Nanobody replacements against a Ruminococcus sigma-70 region 4 protein

The target is a Ruminococcus protein containing an RNA polymerase sigma factor 70 region 4 type 2 domain. The site is a largely helical surface, where exposed hydrophobic side chains lie among charged ones, together with the nearby N-terminal segment.

Target sequence: MKTRIIHFTAENTSKILFSNYNKDGTTNYENRKRMKEIISKAIVTELTDMQRICLTEHYLNDKKQKEIASELGLNASTVSRHISTARRKLQNIASYYVN

The starting binder is a 120-residue nanobody: EVQLVESGGGVVQPGGSLRLSCAASGFTFSRDDMYWYRQAAGIERELIAAIFLSGNTVYVDSVKGRFTISRDNSENTMYLQMNSLRAEDTGLYYCATFIPRPDVLLSIYWGQGTLVTVSS

This is the structural model for those sequences.
């Protein structure tokens, strides 16, 4: 069985969750550990169907937003909005753990 | 632990039909989105259909009206009914699912694939 996994790295975390924040001075190891556990579940449980598929095709399968839009018969602005809303939801959840 | 096994592929003439199955185990099938992808030789894997936890479905434009995704939660099985098959539908068909895992940002699991060949 094949698996593709995107791990929590500084690059992936910055691309998806935090483009401009947070310093380690307000975050401890236990909060970061809980954040990772909750974010991995939230991608499945807290996003709408369209938010999740747009996020996963873009970040997991490396598709450009215009390609996703063409494949799904959507406007590129609609795909962009799904991804930005998905990211905002995940960022809001993560903010509880970075203080 | 998570296993996805595709079956039902074969050789079929243009205009024909096939029904693919994806047997799932090692997770709670009714609580995850399920996807079909296909990969033709020399091309990257492409999404073709999804069935969401909500029961909603999505199809890429190239298969709309020809393919139908469904699932049977009592059998832990997802299906892809493929009608009006064309030569460009030839490829290896994978089922896939998203399962949350600790310390992993995004995770997708793939089956091994089942081959569909559309030729005259």
């Amino acid at each position: 069985m094949k698996t593709r996994i995107i791990h929590f790295t500084a690059e992936n975390t910055s691309k998806i969750l935090f483009s401009n924040y947070n310093k380690d001075g307000t975050t401890n190891y236990e909060n970061r550990k809980r954040m990772k556990e909750i974010i991995s579940k939230a991608i499945v449980t807290e996003l709408t169907d369209m938010q999740r598929i747009c996020l996963t095709e873009h970040y997991l399968n490396d598709k450009k937003q215009k390609e996703i839009a063409s494949e799904l018969g959507l406007n590129a602005s609609t795909v962009s909005r799904h991804i930005s809303t998905a990211r905002r939801k995940l960022q809001n959840i993560a903010s509880y753990y970075v203080n | 632990e998570v296993q996805l096994v595709e079956s039902g592929g074969g050789v079929v003439q243009p205009g024909g039909s096939l029904r693919l199955s994806c047997a799932a185990s090692g997770f709670t099938f009714s609580r995850d989105d399920m996807y079909w992808y296909r990969q033709a030789a020399g091309i990257e894997r492409e999404l073709i259909a999804a069935i969401f936890l909500s029961g909603n479905t999505v199809y890429v434009d190239s298969v709309k009206g020809r393919f139908t995704i469904s699932r049977d939660n009592s059998e832990n099985t997802m299906y892809l009914q493929m009608n009006s098959l064309r030569a460009e539908d030839t490829g290896l068909y994978y089922c896939a699912t998203f399962i949350p895992r600790p310390d992993v940002l995004l995770s997708i699991y793939w089956g091994q694939g089942t081959l569909v060949t559309v030729s005259s």

Numbering runs sequentially along each chain, not by an antibody scheme. All structures and binding changes here are computed, and none is confirmed by measurement.

At the start, the binder's CDR1 pairs D33 with target R52 and lays Y35 against target I53. In CDR2, F52 covers target D49 and I53, while S54 and N56 hydrogen bond to that aspartate. Framework Y37 hydrogen bonds to target E57 and N61, and CDR3 spreads over a hydrophobic patch that includes target F8, I43, V44 and L60. Each design is made from the best so far, the baseline, and compared with it.

We begin with D103Y+L106Y in CDR3, where D103 only grazes target K36 and L106 sits against target I43 and L60. The predicted call is a large reduction in binding. The variant cannot be placed reliably on the target. Tyrosine may be too bulky for the leucine's place, though the two replacements cannot be separated.

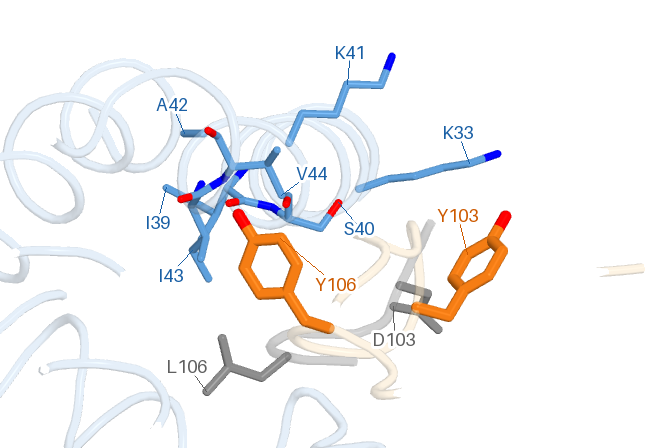
D103Y+L106Y is laid onto the earlier pose near target S40, I43 and V44, with old side chains gray, new ones orange and target residues blue. Dashes in these pictures mark polar contacts in a single prediction; the description keeps to bonds found in a majority of the models.

F98L+S107A changes a CDR3 ring that rests on target T56 and L60, and a serine that brushes target I5. With these introduced, predicted affinity rises. L98 lies against target R52 and T56, and A107 lightly meets target I6. Leucine may fit the helical surface more easily, or alanine may better suit its nonpolar neighbours. Both are carried forward as the new baseline.

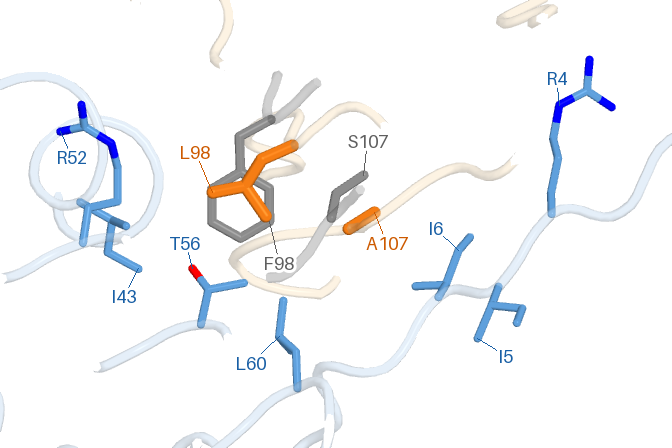
F98L+S107A is shown with target I5, I6, R52, T56 and L60.

V58Y+V104G replaces two lightly engaged valines, one in CDR2 near target M50 and L72, the other in CDR3 near target I6 and F8. Following this change, the binder is predicted to bind more weakly. Y58 leans on target L72 and hydrogen bonds to its backbone, while G104 skims target E37 and S40. Among other shifts, binder L105 leaves target F8 and binder V60 leaves target E71, so the new contacts may not repay the lost packing.

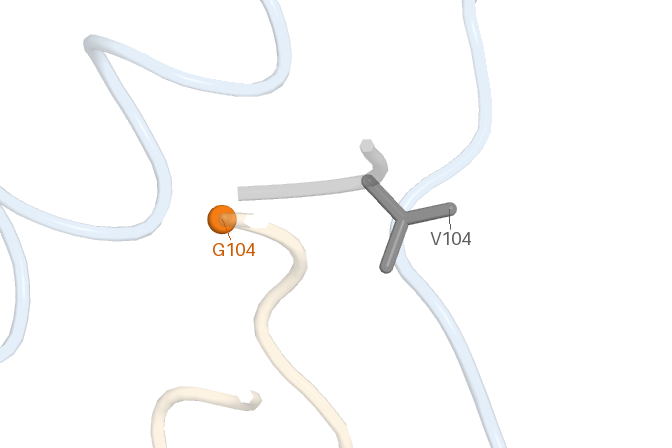
V104G is shown with the old binder laid onto the new pose and no target residue near enough to draw.

In F52G+P102R, the CDR2 ring over target D49 and I53 is removed, along with a CDR3 proline against target E37. In the prediction, this variant engages the target far less strongly than the baseline. No dependable arrangement emerges. Glycine would leave target I53 partly uncovered and loosen CDR2, a plausible cause, although the arginine may contribute.

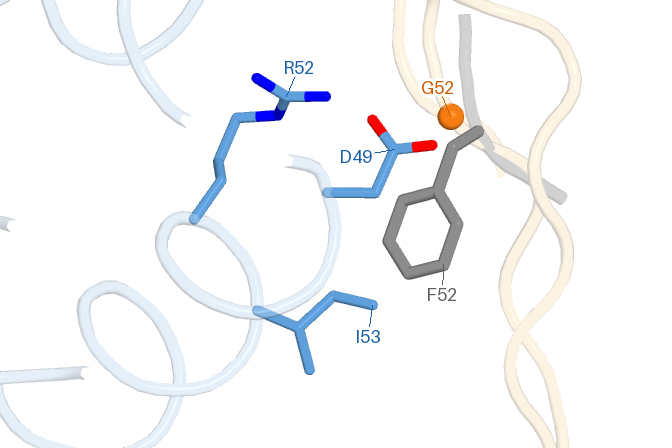
F52G is shown beside target D49, R52 and I53.

A50V+A107V enlarges two alanines, one in CDR2 just reaching target I53 and one in CDR3 just reaching target I6. This binder is modelled as holding the target more loosely. V50 now presses against target I53 and V107 against target I5. Those contacts look favorable and do not explain the loss.

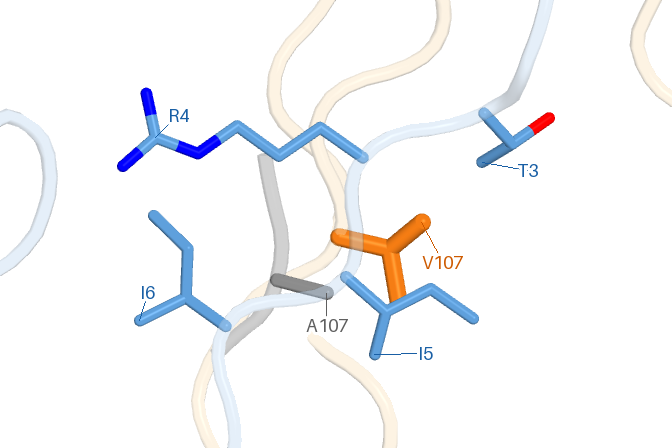
A107V is shown alongside target T3, R4, I5 and I6.

P102G+L105I+Y109F stays within CDR3. P102 contacts target E37, L105 nestles among target F8, T13, K36 and I39, and Y109 brushes target R4 and I5. If tested, this design should come out behind the baseline. G102 has no lasting contact, I105 trades target I39 for S40 and gains a backbone hydrogen bond there, and F109 rests on target T3 and I5. Binder P100 also loses target S40. Exchanging proline for glycine may make the loop costlier to order.

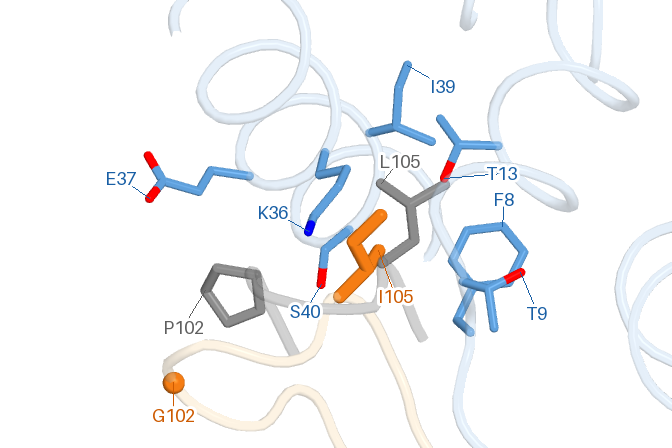
P102G+L105I is shown with target F8, T13, K36, E37 and S40.

S54R+V58P+V104S alters the serine that hydrogen bonds to target D49, plus the valines bordering target M50 and L72 and target I6 and F8. The computed call is sharply reduced binding, and the complex has no trustworthy geometry. Arginine might seem a natural partner for aspartate, but it is probably too long to reproduce serine's close hydrogen bond. Proline could also distort the end of CDR2.

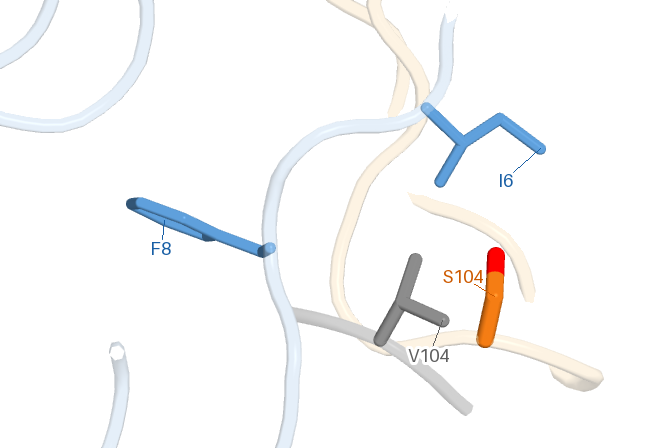
V104S is laid onto the earlier pose beside target I6 and F8.

D33Y+L105W+I108T changes the salt bridge to target R52, the leucine between target F8 and K36, and an isoleucine against target L60. With these replacements, predicted affinity falls steeply. The binder's position is too uncertain to read new contacts. Losing the charge pair is one likely cost, with added bulk at binder position 105 and a less hydrophobic position 108 as other candidates.

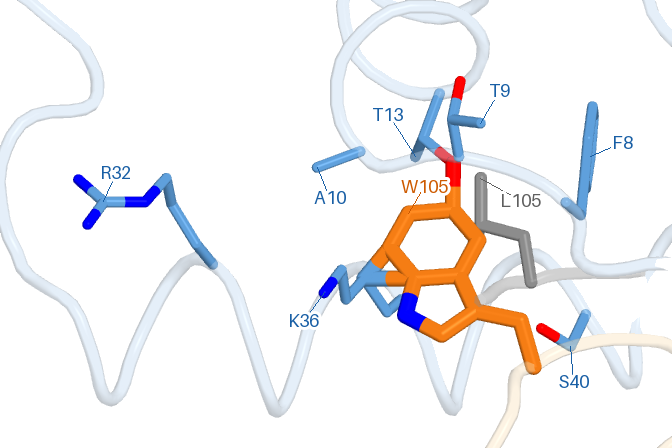
L105W is shown among target F8, T13, R32, K36 and S40.

S54R+Y109S pairs the same CDR2 replacement, at the hydrogen bond to target D49, with shortening of the tyrosine near target R4 and I5. Afterwards the binder is expected to bind much more weakly, and it finds no convincing placement. S54R has now fared badly with different companions, which casts suspicion on it without isolating it.

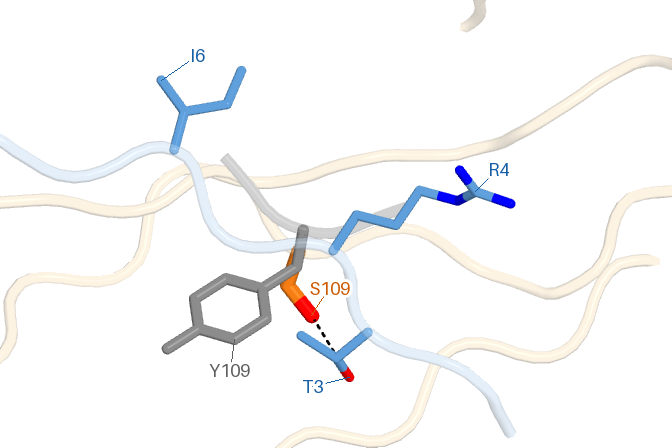
Y109S is shown near target T3, R4 and I6.

D33W+L106W puts tryptophans in place of the aspartate paired with target R52 and the leucine against target I43 and L60. The modelled variant engages the target far less strongly than the baseline, with no well-defined complex. Both positions have now taken aromatics in separate, much poorer designs. I suspect the first needs its charge and the second has limited room.

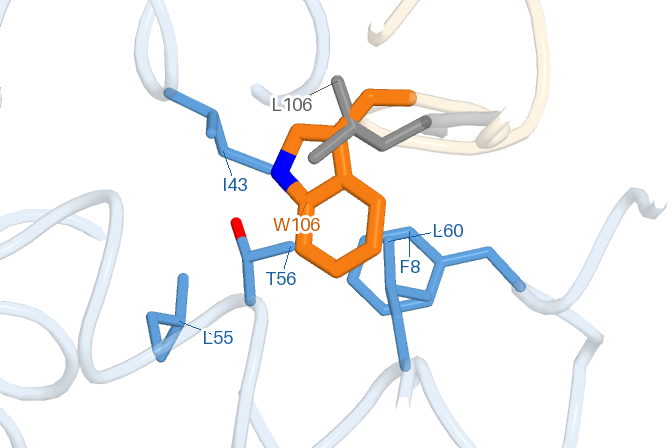
L106W is laid onto the earlier pose among target F8, I43, L55, T56 and L60.

F52W+P102A+Y109I changes the ring on target D49 and I53, the proline on target E37, and the tyrosine skirting target R4 and I5. This binder is predicted to hold the target much more loosely. Its docking is unresolved, so contacts offer no explanation. Tryptophan keeps the aromatic character but may overfill the space, and either CDR3 change could also matter.

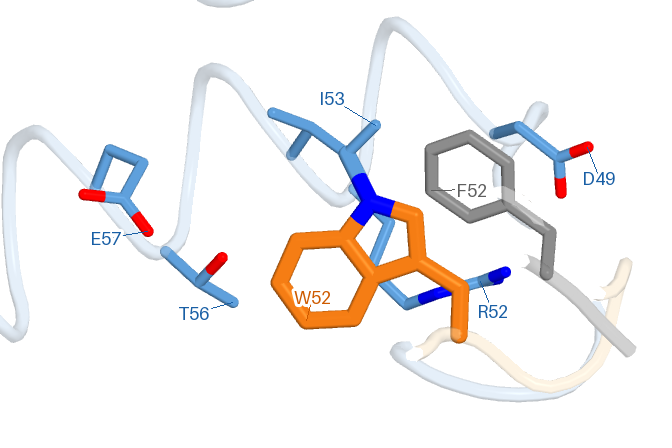
F52W is shown with target D49, R52, I53, T56 and E57.

S54I+P100L replaces the serine bonded to target D49 and a CDR3 proline lying over target S40 and V44. In a test, it would be expected to finish far behind the baseline. There is no reliable structure to inspect. Isoleucine cannot offer serine's hydroxyl and would put a nonpolar branch beside a carboxylate, which could be enough to account for the loss.

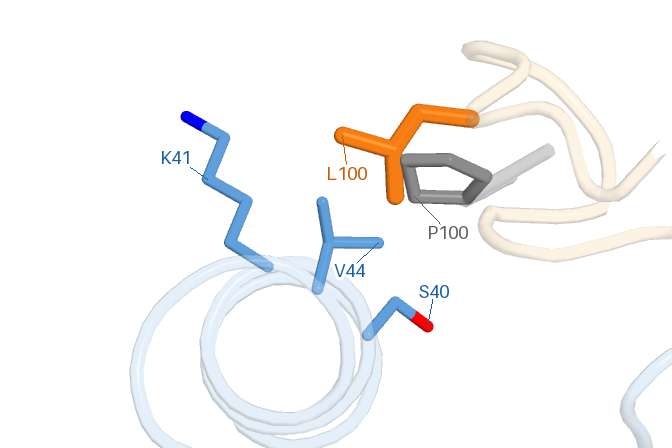
P100L is shown beside target S40, K41 and V44.

L98Y+P100G+R101Q reworks the start of CDR3, where L98 contacts target R52 and T56, P100 covers target S40 and V44, and R101 grazes that same serine. The predicted call is greatly reduced binding. Y98 keeps target T56 and hydrogen bonds to target N61, and binder L105 gains a backbone hydrogen bond with target S40. However, G100 scarcely reaches the target and Q101 has no stable partner. Lost packing on target V44 and a floppier loop probably outweigh the new bonds.

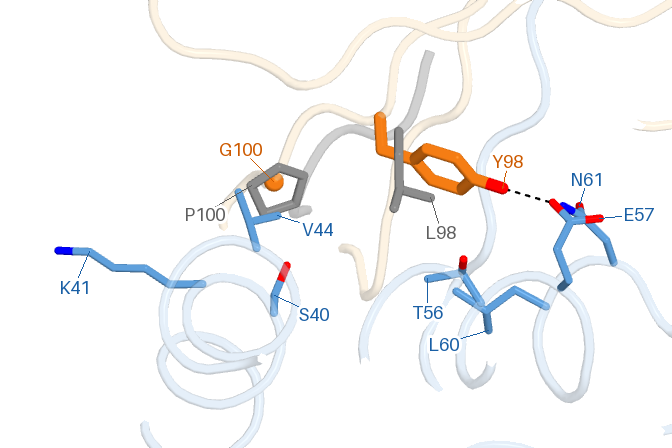
L98Y+P100G is shown with target S40, V44, T56, L60 and N61.

L105D+I108L puts a charge where leucine meets target F8, T13, K36 and I39, and reshapes the side chain on target L60. With this pair introduced, computed affinity rises. D105 forms a salt bridge with target K36, and L108 makes a main-chain hydrogen bond to the backbone of target I6, as paired strands do. Binder L47 gains a backbone hydrogen bond with target E71. Together these apparently outweigh binder P100 leaving target S40, and binder D33 and E44 approaching the like charges of target D49 and E67. Both replacements enter the baseline, with the credit undivided.

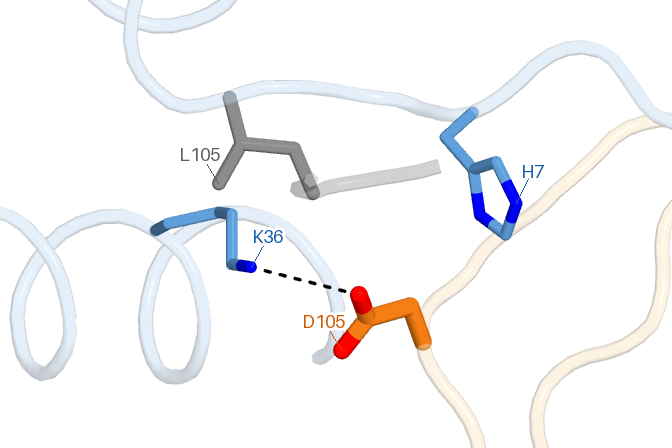
L105D is shown near target H7 and K36, with the old binder laid onto the new pose.

F52R+D105P replaces the ring over target D49 and I53 and the aspartate now paired with target K36. Following this change, binding is predicted to be much weaker, and no credible binding mode appears. Arginine is probably a poor cover for target I53, while proline gives up the salt bridge and restricts the CDR3 backbone.

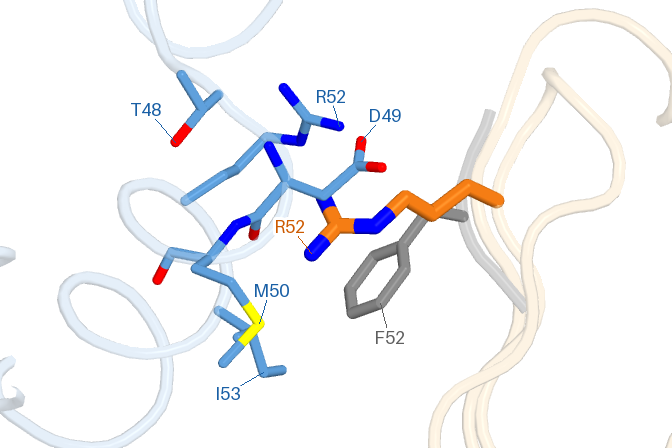
F52R is laid onto the earlier pose near target D49, M50, R52 and I53.

L53A+P100L+V104G alters a CDR2 leucine against target R52, the proline on target V44, and a valine that now has no persistent contact. This variant is predicted to engage the target more strongly than the baseline. A53 loses contact, but L100 spans target S40, K41 and V44, and G104 passes lightly by target K36, E37 and S40. Binder D105 gains a hydrogen bond to target H7, while binder L47 loses its packing against target E71. Leucine may cover the helix better while glycine lets the loop adjust. Both appeared in losing designs, so their companions or the remodelled CDR3 seem to matter. All three replacements are kept.

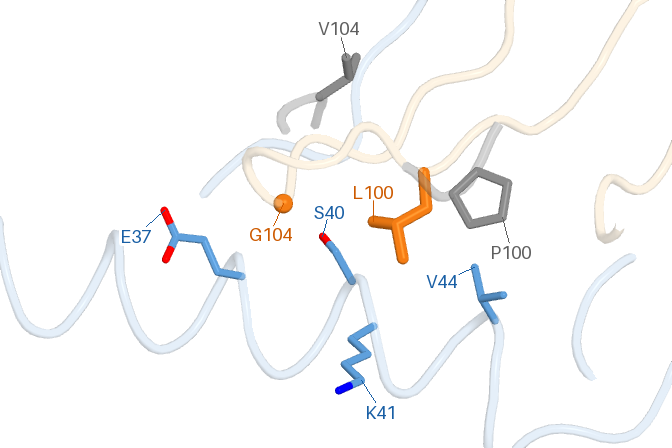
P100L+V104G is shown with target E37, S40, K41 and V44.

F52D+S54R+L100Y changes the ring on target D49 and I53, the serine bonded to that aspartate, and the leucine across target S40, K41 and V44. If tested, it should fall far behind the baseline. Its orientation on the target cannot be settled. An aspartate at binder position 52 would lose hydrophobic contact and face another acid, and both other replacements could crowd the interface.

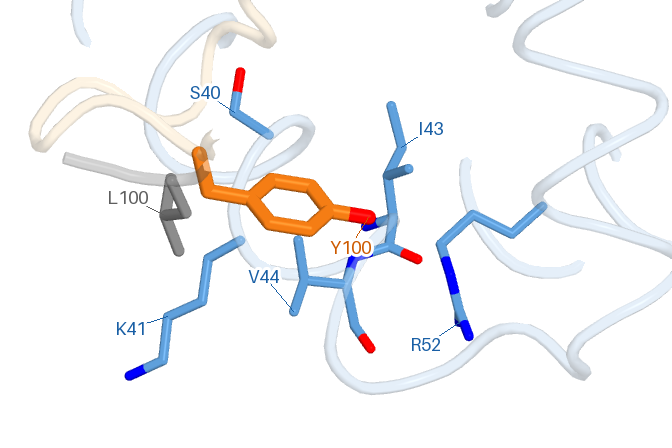
L100Y is laid onto the earlier pose near target S40, K41, I43 and V44.

The best design overall is therefore L53A+F98L+P100L+V104G+L105D+S107A+I108L. It is predicted to bind far better than the start, and its interface is modelled with confidence.

Final sequence: EVQLVESGGGVVQPGGSLRLSCAASGFTFSRDDMYWYRQAAGIERELIAAIFASGNTVYVDSVKGRFTISRDNSENTMYLQMNSLRAEDTGLYYCATLILRPDGDLALYWGQGTLVTVSS

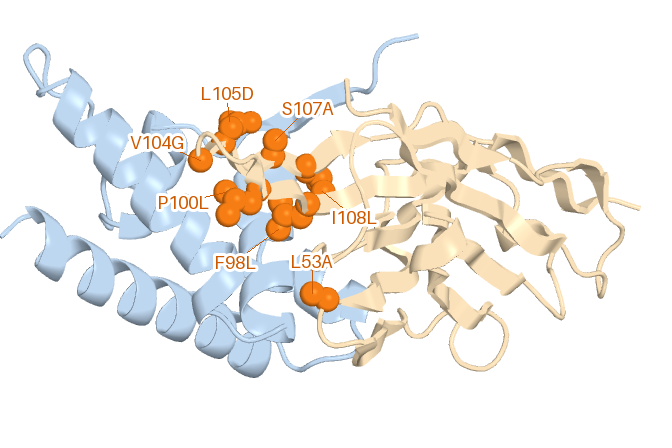
The final complex has the target in pale blue and the binder in pale orange, with side chains that differ from the start as orange spheres.

The predictions favor a binder that preserves its hold around target D49, R52 and I53. On the binder, that means an acid at 33, tyrosine at 35, phenylalanine at 52 and small hydrogen-bonding side chains at 54 and 56, with Y37 reaching target E57 and N61. Every design that changes binder position 33, 52 or 54 fares much worse, though always alongside other replacements. The case for 35, 37 and 56 rests on contacts alone.

In CDR3 they favor leucines at 98, 100 and 106 against the target's helices, glycine at 104, alanine at 107, and aspartate at 105, which ends up hydrogen bonded to target H7. Binder L108 and W110 pair their backbones with target I6 and R4, so the target's N-terminal strand also carries the interface. The things to avoid appear to be large aromatics at binder positions 33, 98 and 106, long or nonpolar side chains at 54, and any of the tried substitutes for F52. Extra contact alone is no guarantee of better predicted binding, and a replacement from a losing combination can still be useful in another setting.